An isoleucine at the very end of the target chain lies where all three of a nanobody's binding loops converge. The target is the core-binding domain of the tyrosine recombinase XerD from Rickettsia conorii. All structures here are modeled, and every effect on binding is a prediction drawn from them, not a measurement.

The target sequence is MGFIAQFLEMLLAERALSKNSILSYKRDLFDFQNYLAKHKLSELNITTENIRDWIEYLASNDLQARSINRKISTIKSYYEFLI

The starting nanobody is EVQLVESGGGLVQPGGSLRLSCAASGFTAIRFKDYWVRQAPGKGLEWVATIKQDGSNIYYVDSVKGRFTISRDNAKKSLYLQMNSLRAEDTAVYYCARFAQTIDSSTGITIFKEYRGQGTLVTVSS

The two are predicted to dock like this:
């Protein structure tokens, strides 16, 4: 079981989130992992500059601010779980 | 320099027990989470157990629940895995790992990085 699966299990069990909310978190994390793979980065060796670059990438691809903020919130929650 | 050093592996019969230790040194992390992962012969890494720095958020993979206990001694900067009722499928190299938040003092940039020890072999065989 990878860390994303552990995180999603925690959200389901401890925060009682809906199935749709869990799927949304999963999609955001999958998109983030794809970005990291493209840029030859590891989710387990990352800096705040890497996160800033990712946010700029999302903005340059015409995502709306609401969508970007949701993705940021997901990634913050994930790393808080990991620490 | 940062180090995680495992010890306590060895050969044990099915049903036996072992206690793994992991000594941490050289870390200046703000926050961290410690965990054990294992790699059985010819297999990928499997997460086994996790514990946060403060002793909270303890989780186990289902296959070890009730048999393994993860713990920390912060005064000794050590992480432990008590393994009871060992089975042949527990045979693996066990790695101690830490995911840590640090700050690069020269740049002020926050870094989130995994560190892993060299591993200790556990063989469960009759």
């Amino acid at each position: 079981m990878g860390f994303i699966a552990q995180f999603l299990e925690m959200l389901l069990a401890e925060r009682a989130l809906s199935k749709n909310s869990i799927l949304s978190y999963k999609r955001d994390l999958f998109d983030f992992q794809n970005y990291l793979a493209k840029h030859k980065l590891s989710e387990l060796n990352i800096t705040t500059e890497n996160i800033r670059d990712w946010i700029e990438y999302l903005a340059s691809n015409d995502l709306q601010a609401r969508s970007i903020n949701r993705k940021i919130s997901t990634i913050k929650s994930y790393y808080e779980f990991l620490i | 320099e940062v180090q995680l050093v495992e010890s306590g592996g060895g050969l044990v019969q099915p049903g036996g027990s072992l206690r793994l230790s992991c000594a941490a040194s050289g870390f200046t992390a703000i926050r961290f989470k410690d965990y054990w992962v294992r790699q059985a012969p010819g297999k990928g890494l499997e997460w086994v157990a996790t514990i946060k720095q403060d002793g909270s958020n303890i989780y186990y993979v289902d296959s070890v629940k009730g048999r393994f206990t993860i713990s920390r001694d912060n005064a000794k900067k050590s992480l432990y895995l008590q393994m009871n009722s060992l089975r042949a499928e527990d045979t693996a190299v066990y790695y101690c790992a830490r995911f840590a938040q640090t700050i690069d003092s020269s740049t002020g940039i926050t870094i989130f990085k995994e560190y892993r020890g060299q591993g200790t072999l556990v063989t469960v065989s009759s």

That terminal residue, Ile83, touches binder Arg31 and Lys33 in CDR1, Lys52 in CDR2, and Phe99 and Phe112 in CDR3. CDR3 also runs alongside a target strand, with binder Thr110, Phe112 and Glu114 making backbone hydrogen bonds to target Thr48, Ile46 and Leu44, respectively. Each design mutates the current lead, initially this nanobody.

The first design, Lys113→Asp in CDR3, is expected to hurt binding severely. Lysine rests against target Asn45, whereas the mutant has no reliable bound pose. Reversing the charge or shortening the side chain may unsettle the strand pairing.

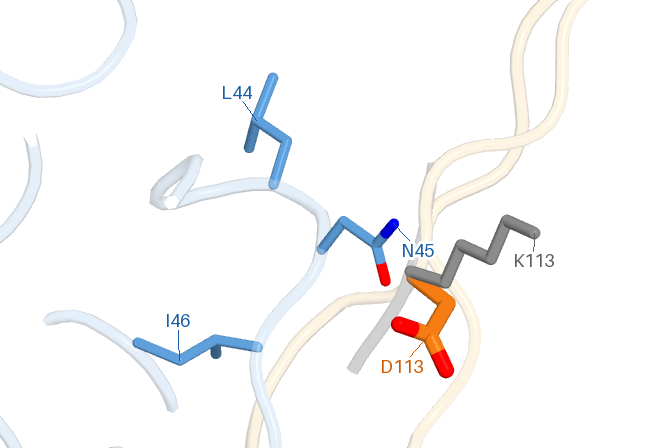
Lys113→Asp is overlaid on the lead's pose, with the old side chain gray, the new one orange, and target Leu44, Asn45 and Ile46 blue. These views use one predicted model apiece and draw its polar contacts as dashes; only those that persist from model to model count as bonds in the text.

Lys52→Arg with Thr110→Pro is also expected to hurt greatly. In the lead, Lys52 hydrogen-bonds to the backbone of target Glu80 and Thr110 pairs with target Thr48. The mutant cannot be placed with confidence. Proline lacks an amide hydrogen and could disrupt the pairing, although arginine may share the blame.

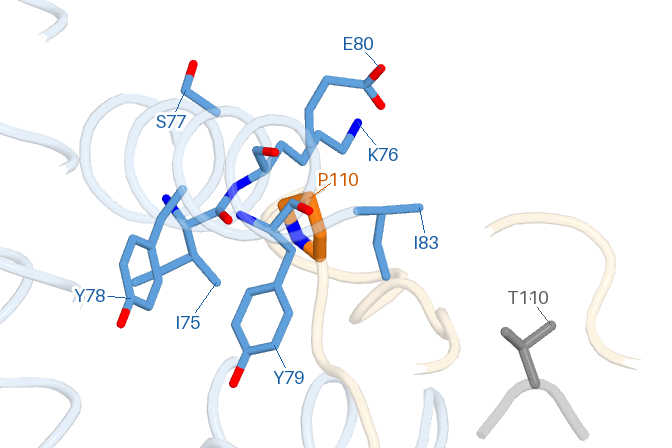
Thr110→Pro is overlaid on the lead's pose, with target Tyr79, Glu80 and Ile83 among the residues drawn.

Combining Phe32→Val in CDR1 with Phe112→Met is expected to hurt. Phe32 only grazes target Ile83, but Phe112 nestles against target Ile46, Tyr79 and Ile83. Flexible methionine may cover this hydrophobic patch less well than a ring, though no dependable pose shows it.

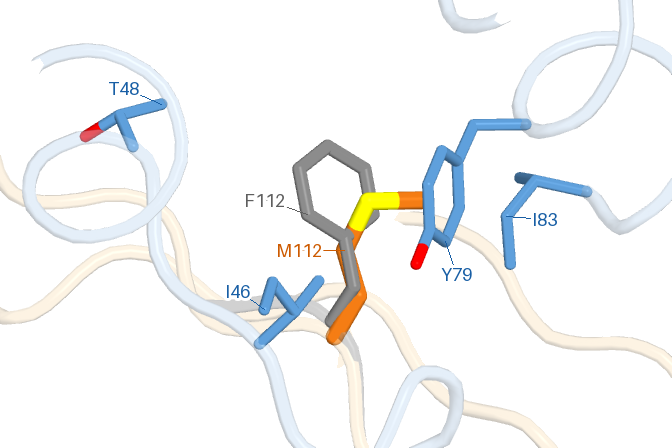
Phe112→Met is shown with target Ile46, Tyr79 and Ile83.

The CDR3 mutations Ile109→Arg and Thr110→Glu are together expected to hurt. The original residues lie against target Thr47, Thr48 and Glu49, while the new contacts are uncertain. Losing two β-branched side chains, which favor an extended backbone, is a possible cause.

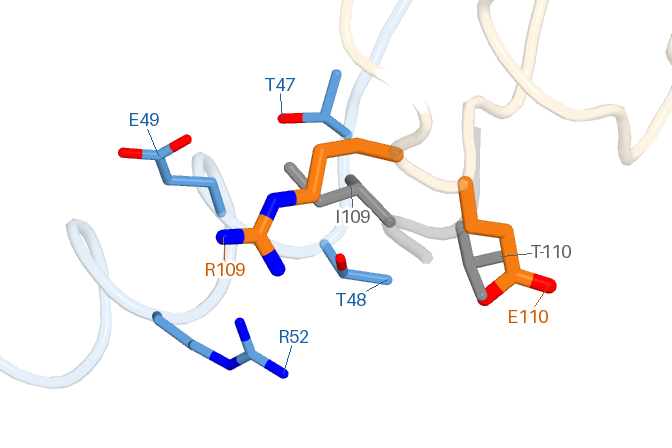
Ile109→Arg and Thr110→Glu appear beside target Thr47, Thr48, Glu49 and Arg52.

Phe32→Tyr with Lys113→Phe is expected to hurt badly. The lead's light touch on target Ile83 and packing against target Asn45 give way to an unresolved pose. A second large loss involving Lys113 suggests that its charge or flexibility matters, but the tyrosine's effect cannot be separated.

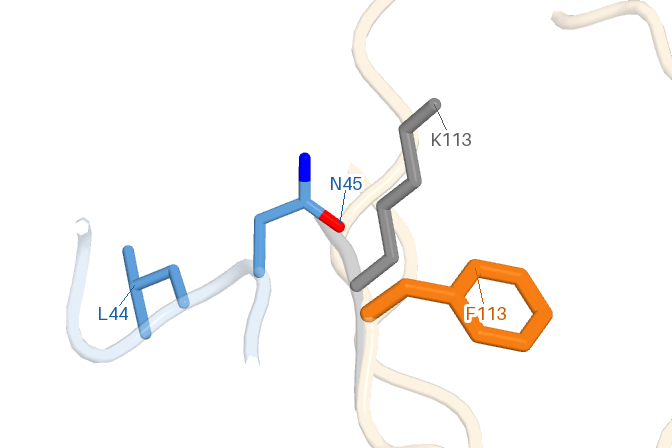
Lys113→Phe is shown near target Leu44 and Asn45.

Tyr59→Leu in CDR2 with Phe112→Tyr is expected to help, and this design becomes the current lead. Position 59 gives up faint contacts with target Met10, Glu14 and Phe81. Tyr112 keeps the backbone bond and hydrophobic packing of phenylalanine, while binder Lys33 gains a hydrogen bond to the backbone of target Leu82. That bond may contribute, but neither mutation can be credited alone.

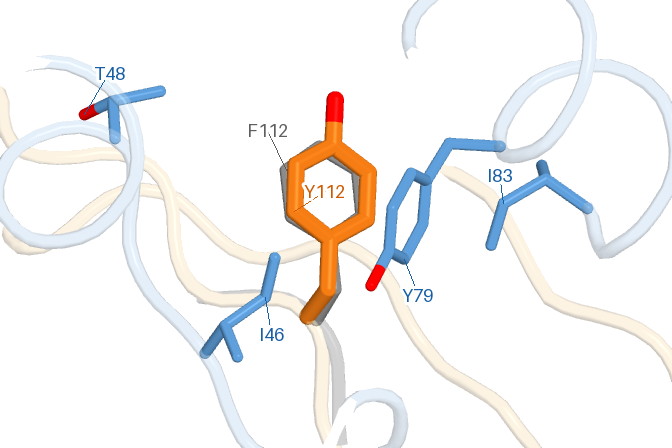
Phe112→Tyr is drawn with target Ile46, Thr48, Tyr79 and Ile83.

On this background, Tyr112→Ser with Glu114→Tyr is expected to hurt sharply. Both positions pair with the target backbone in the lead, at Ile46 and Leu44, and the mutant finds no convincing pose. Serine is probably too small to replace the ring's packing, though the change at 114 may also matter.

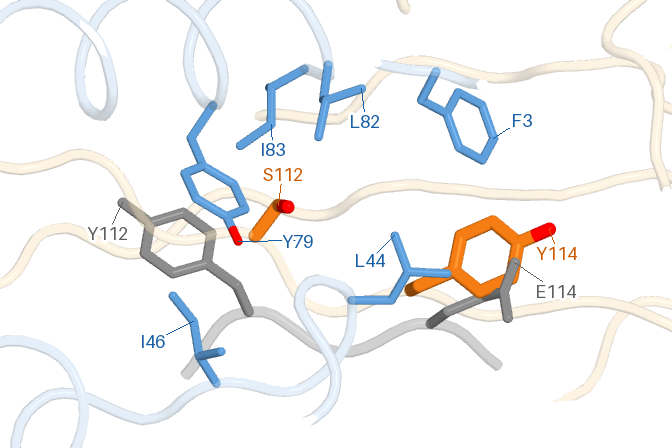
Tyr112→Ser and Glu114→Tyr appear with target Phe3, Leu44, Ile46 and Tyr79.

Pairing Phe99→Leu with Glu114→Tyr is likewise expected to hurt greatly. Phe99 spans target Leu44, Tyr79, Leu82 and Ile83, a nonpolar surface that leucine may underfill. The new contacts are unknown, and the tyrosine shared with the previous design is also a suspect.

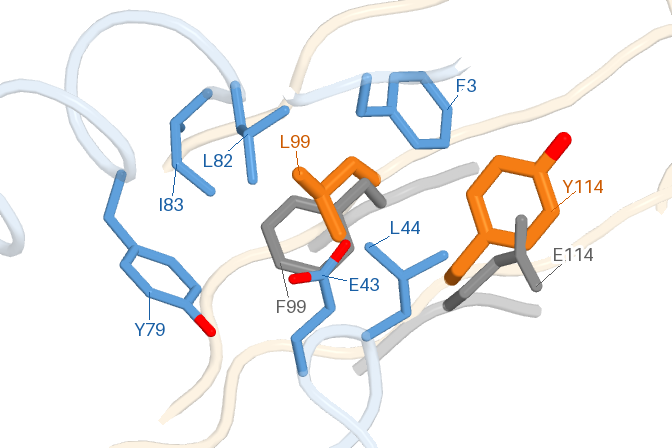
Phe99→Leu and Glu114→Tyr are shown with target Phe3, Leu44, Tyr79 and Leu82.

Lys113→Arg with Glu114→Asp is expected to leave binding about unchanged, so the current lead stays. Asp114 holds on to target Leu44 and adds a backbone hydrogen bond to Asn45, while Arg113 only brushes both. Target Ile83 gains contact with binder Gln101 but loses Lys33 and Tyr112. With both charges conserved, these exchanges may cancel.

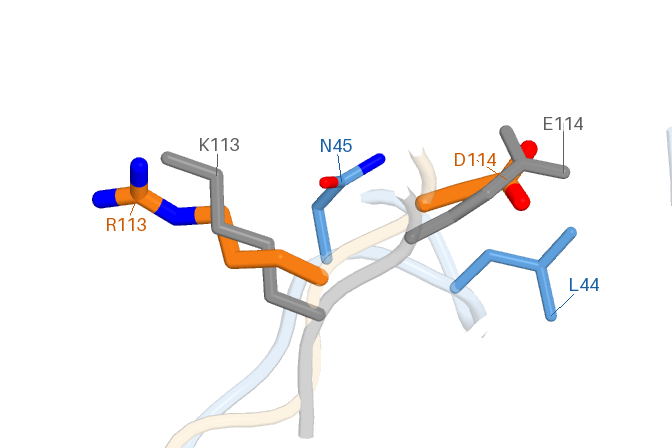
Lys113→Arg and Glu114→Asp are drawn beside target Leu44 and Asn45.

Introducing Tyr35→Lys in CDR1 and Phe99→Glu is expected to hurt severely. Tyr35 ordinarily meets target Phe3, and Phe99 covers the patch around target Leu82. No trustworthy pose remains, plausibly because burying charges against nonpolar side chains is costly.

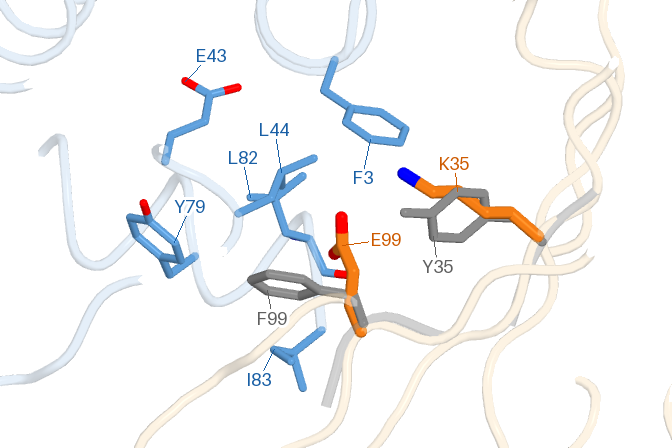
Tyr35→Lys and Phe99→Glu are overlaid on the lead's pose near target Phe3, Leu44, Tyr79 and Leu82.

A design carrying Phe99→Val and Thr110→Asn is expected to hurt binding greatly. The fate of the contacts with the target's nonpolar patch and Thr48 is uncertain. Three different replacements of Phe99 now accompany large losses, which suggests that its ring matters, although each has a partner mutation.

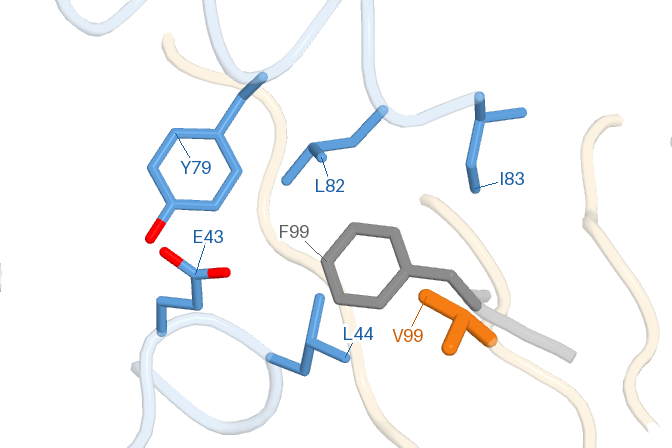
Phe99→Val is shown with target Leu44, Tyr79, Leu82 and Ile83.

Ile109→Lys with Thr110→His is expected to hurt. Lysine forms a salt bridge with target Glu49 but leaves Thr47. Histidine keeps the backbone pairing with target Thr48 but drops a second hydrogen bond, and binder Lys33 loses its bond to target Leu82. The new charge pair apparently cannot repay these losses.

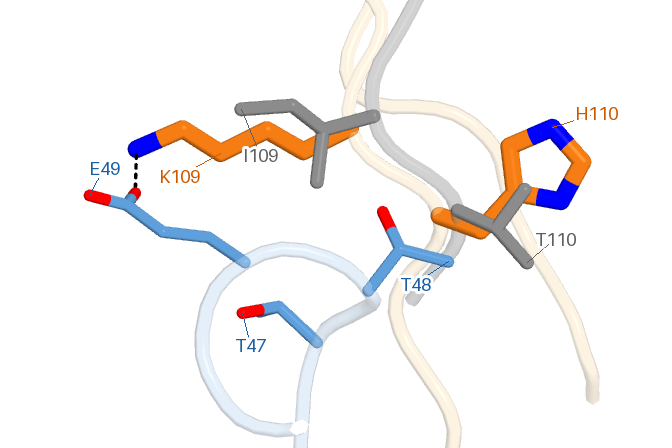
Ile109→Lys and Thr110→His appear beside target Thr47, Thr48 and Glu49.

Together, Lys33→Val and Tyr112→Leu are expected to hurt badly. Valine cannot reproduce lysine's side-chain hydrogen bonds to the backbone of target Phe81 and Leu82, and leucine removes the ring beside target Tyr79. Either loss might explain why the complex is poorly defined.

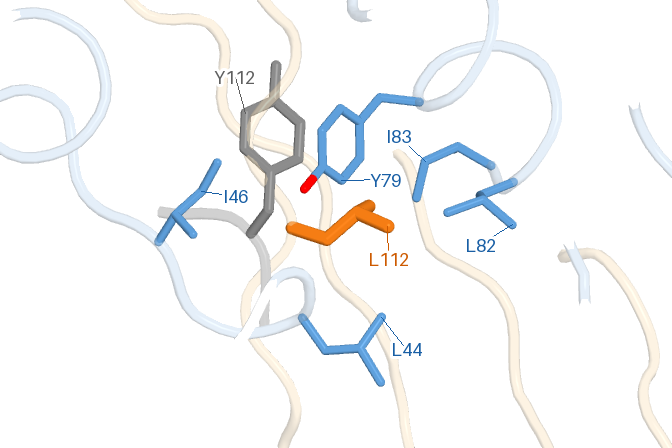
Tyr112→Leu is drawn with target Ile46, Tyr79 and Ile83.

Arg31→Phe with Ile109→Asn is expected to hurt. Phenylalanine still touches target Ile83 but forfeits the salt bridge to Glu80. Asparagine trades packing against target Thr47 and Glu49 for hydrogen bonds to target Thr48 and Arg52, while binder Thr110 loses its packing against Thr48. The new bonds may gain little over bonds to water.

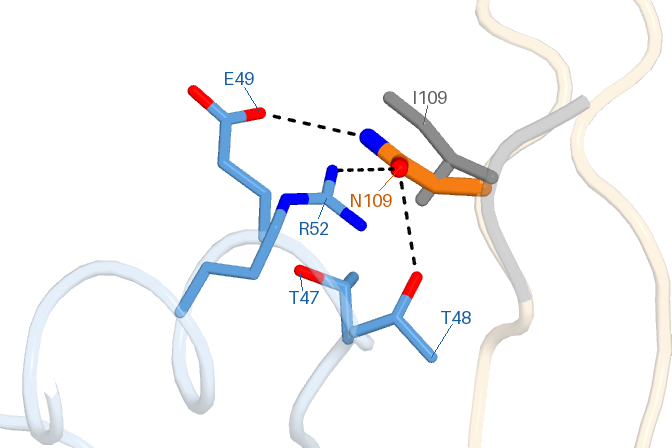
Ile109→Asn is shown near target Thr47, Thr48, Glu49 and Arg52.

The pair Tyr35→Phe and Ile109→Leu is expected to hurt severely. The lead's contacts, with target Phe3 and with Thr47 and Glu49 respectively, do not explain so large an effect from such conservative changes, and the mutant offers no reliable pose to inspect.

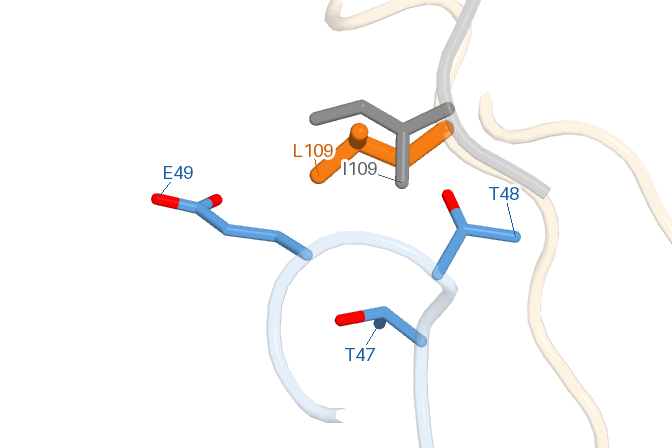
Ile109→Leu appears with target Thr47, Thr48 and Glu49.

Lys33→Arg alone is expected to help, and it joins the current lead. Arginine preserves the hydrogen bonds to the backbone of target Phe81 and Leu82. Binder Gln101 replaces residues 33 and 112 against target Ile83, framework Trp47 reaches target Phe3, and Lys113 slips from target Asn45. The broad guanidinium group may suit the carbonyls at this helix end better than lysine's amine does.

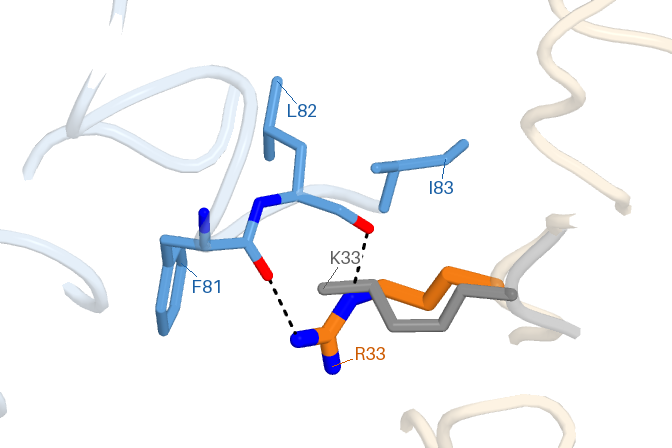
Lys33→Arg is shown with target Phe81, Leu82 and Ile83.

In CDR3, Gln101→Arg with Glu114→Phe is expected to help, and both are carried forward. Arg101 stays against target Ile83. Phe114 retains the backbone bond and packing with target Leu44 and extends to Met1 and Phe3, while framework Leu45 also meets Met1. Binder Tyr35 takes over the bond to target Leu82 from Arg33, which now touches Ile83, and binder Trp47 and Lys52 leave target Phe3 and Ile83, respectively. A larger hydrophobic cluster is a plausible explanation, though neither mutation is tested alone.

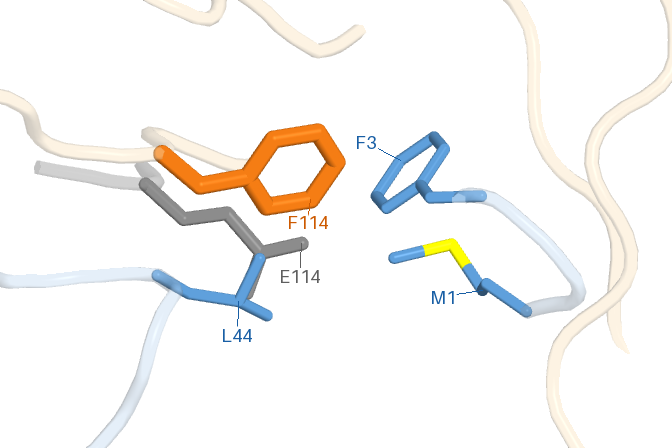
Glu114→Phe is drawn with target Met1, Phe3 and Leu44.

The best design overall thus carries Lys33→Arg, Tyr59→Leu, Gln101→Arg, Phe112→Tyr and Glu114→Phe. Its interface is modeled with confidence, and it is predicted to bind far better than the starting nanobody.

Its sequence is EVQLVESGGGLVQPGGSLRLSCAASGFTAIRFRDYWVRQAPGKGLEWVATIKQDGSNILYVDSVKGRFTISRDNAKKSLYLQMNSLRAEDTAVYYCARFARTIDSSTGITIYKFYRGQGTLVTVSS

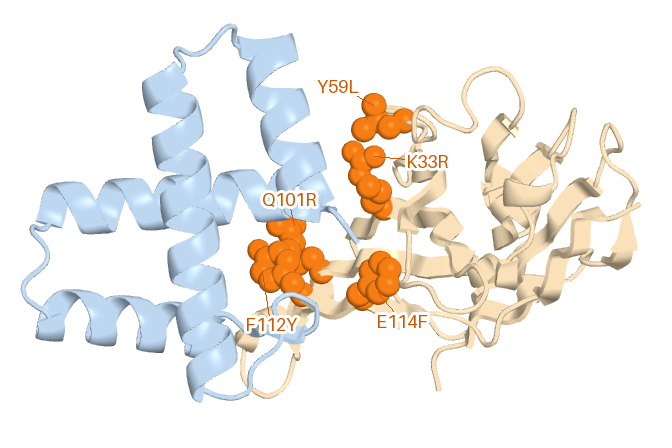
The final complex shows the target in pale blue and the binder in pale orange, with side chains that differ from the start as orange spheres.

Against this target, the predictions favor a CDR3 whose backbone pairs with target Leu44, Ile46 and Thr48, supported by β-branched Ile109 and Thr110 and a long, positive side chain at 113. They favor aromatic rings over the nonpolar surface: binder Phe99 and Tyr112 around target Tyr79 and Ile83, and Phe114, in the company of Arg101, against target Met1 and Phe3. At the target's helix end they favor hydrogen-bond donors, with binder Arg33 the one gain isolated by a single mutation and Tyr35 worth keeping.

The predictions disfavor aspartate at 113 and, on the evidence of paired mutations, nonaromatic residues at 99 or 112, tyrosine at 114, and trading the packing at 109 and 110 for new polar contacts.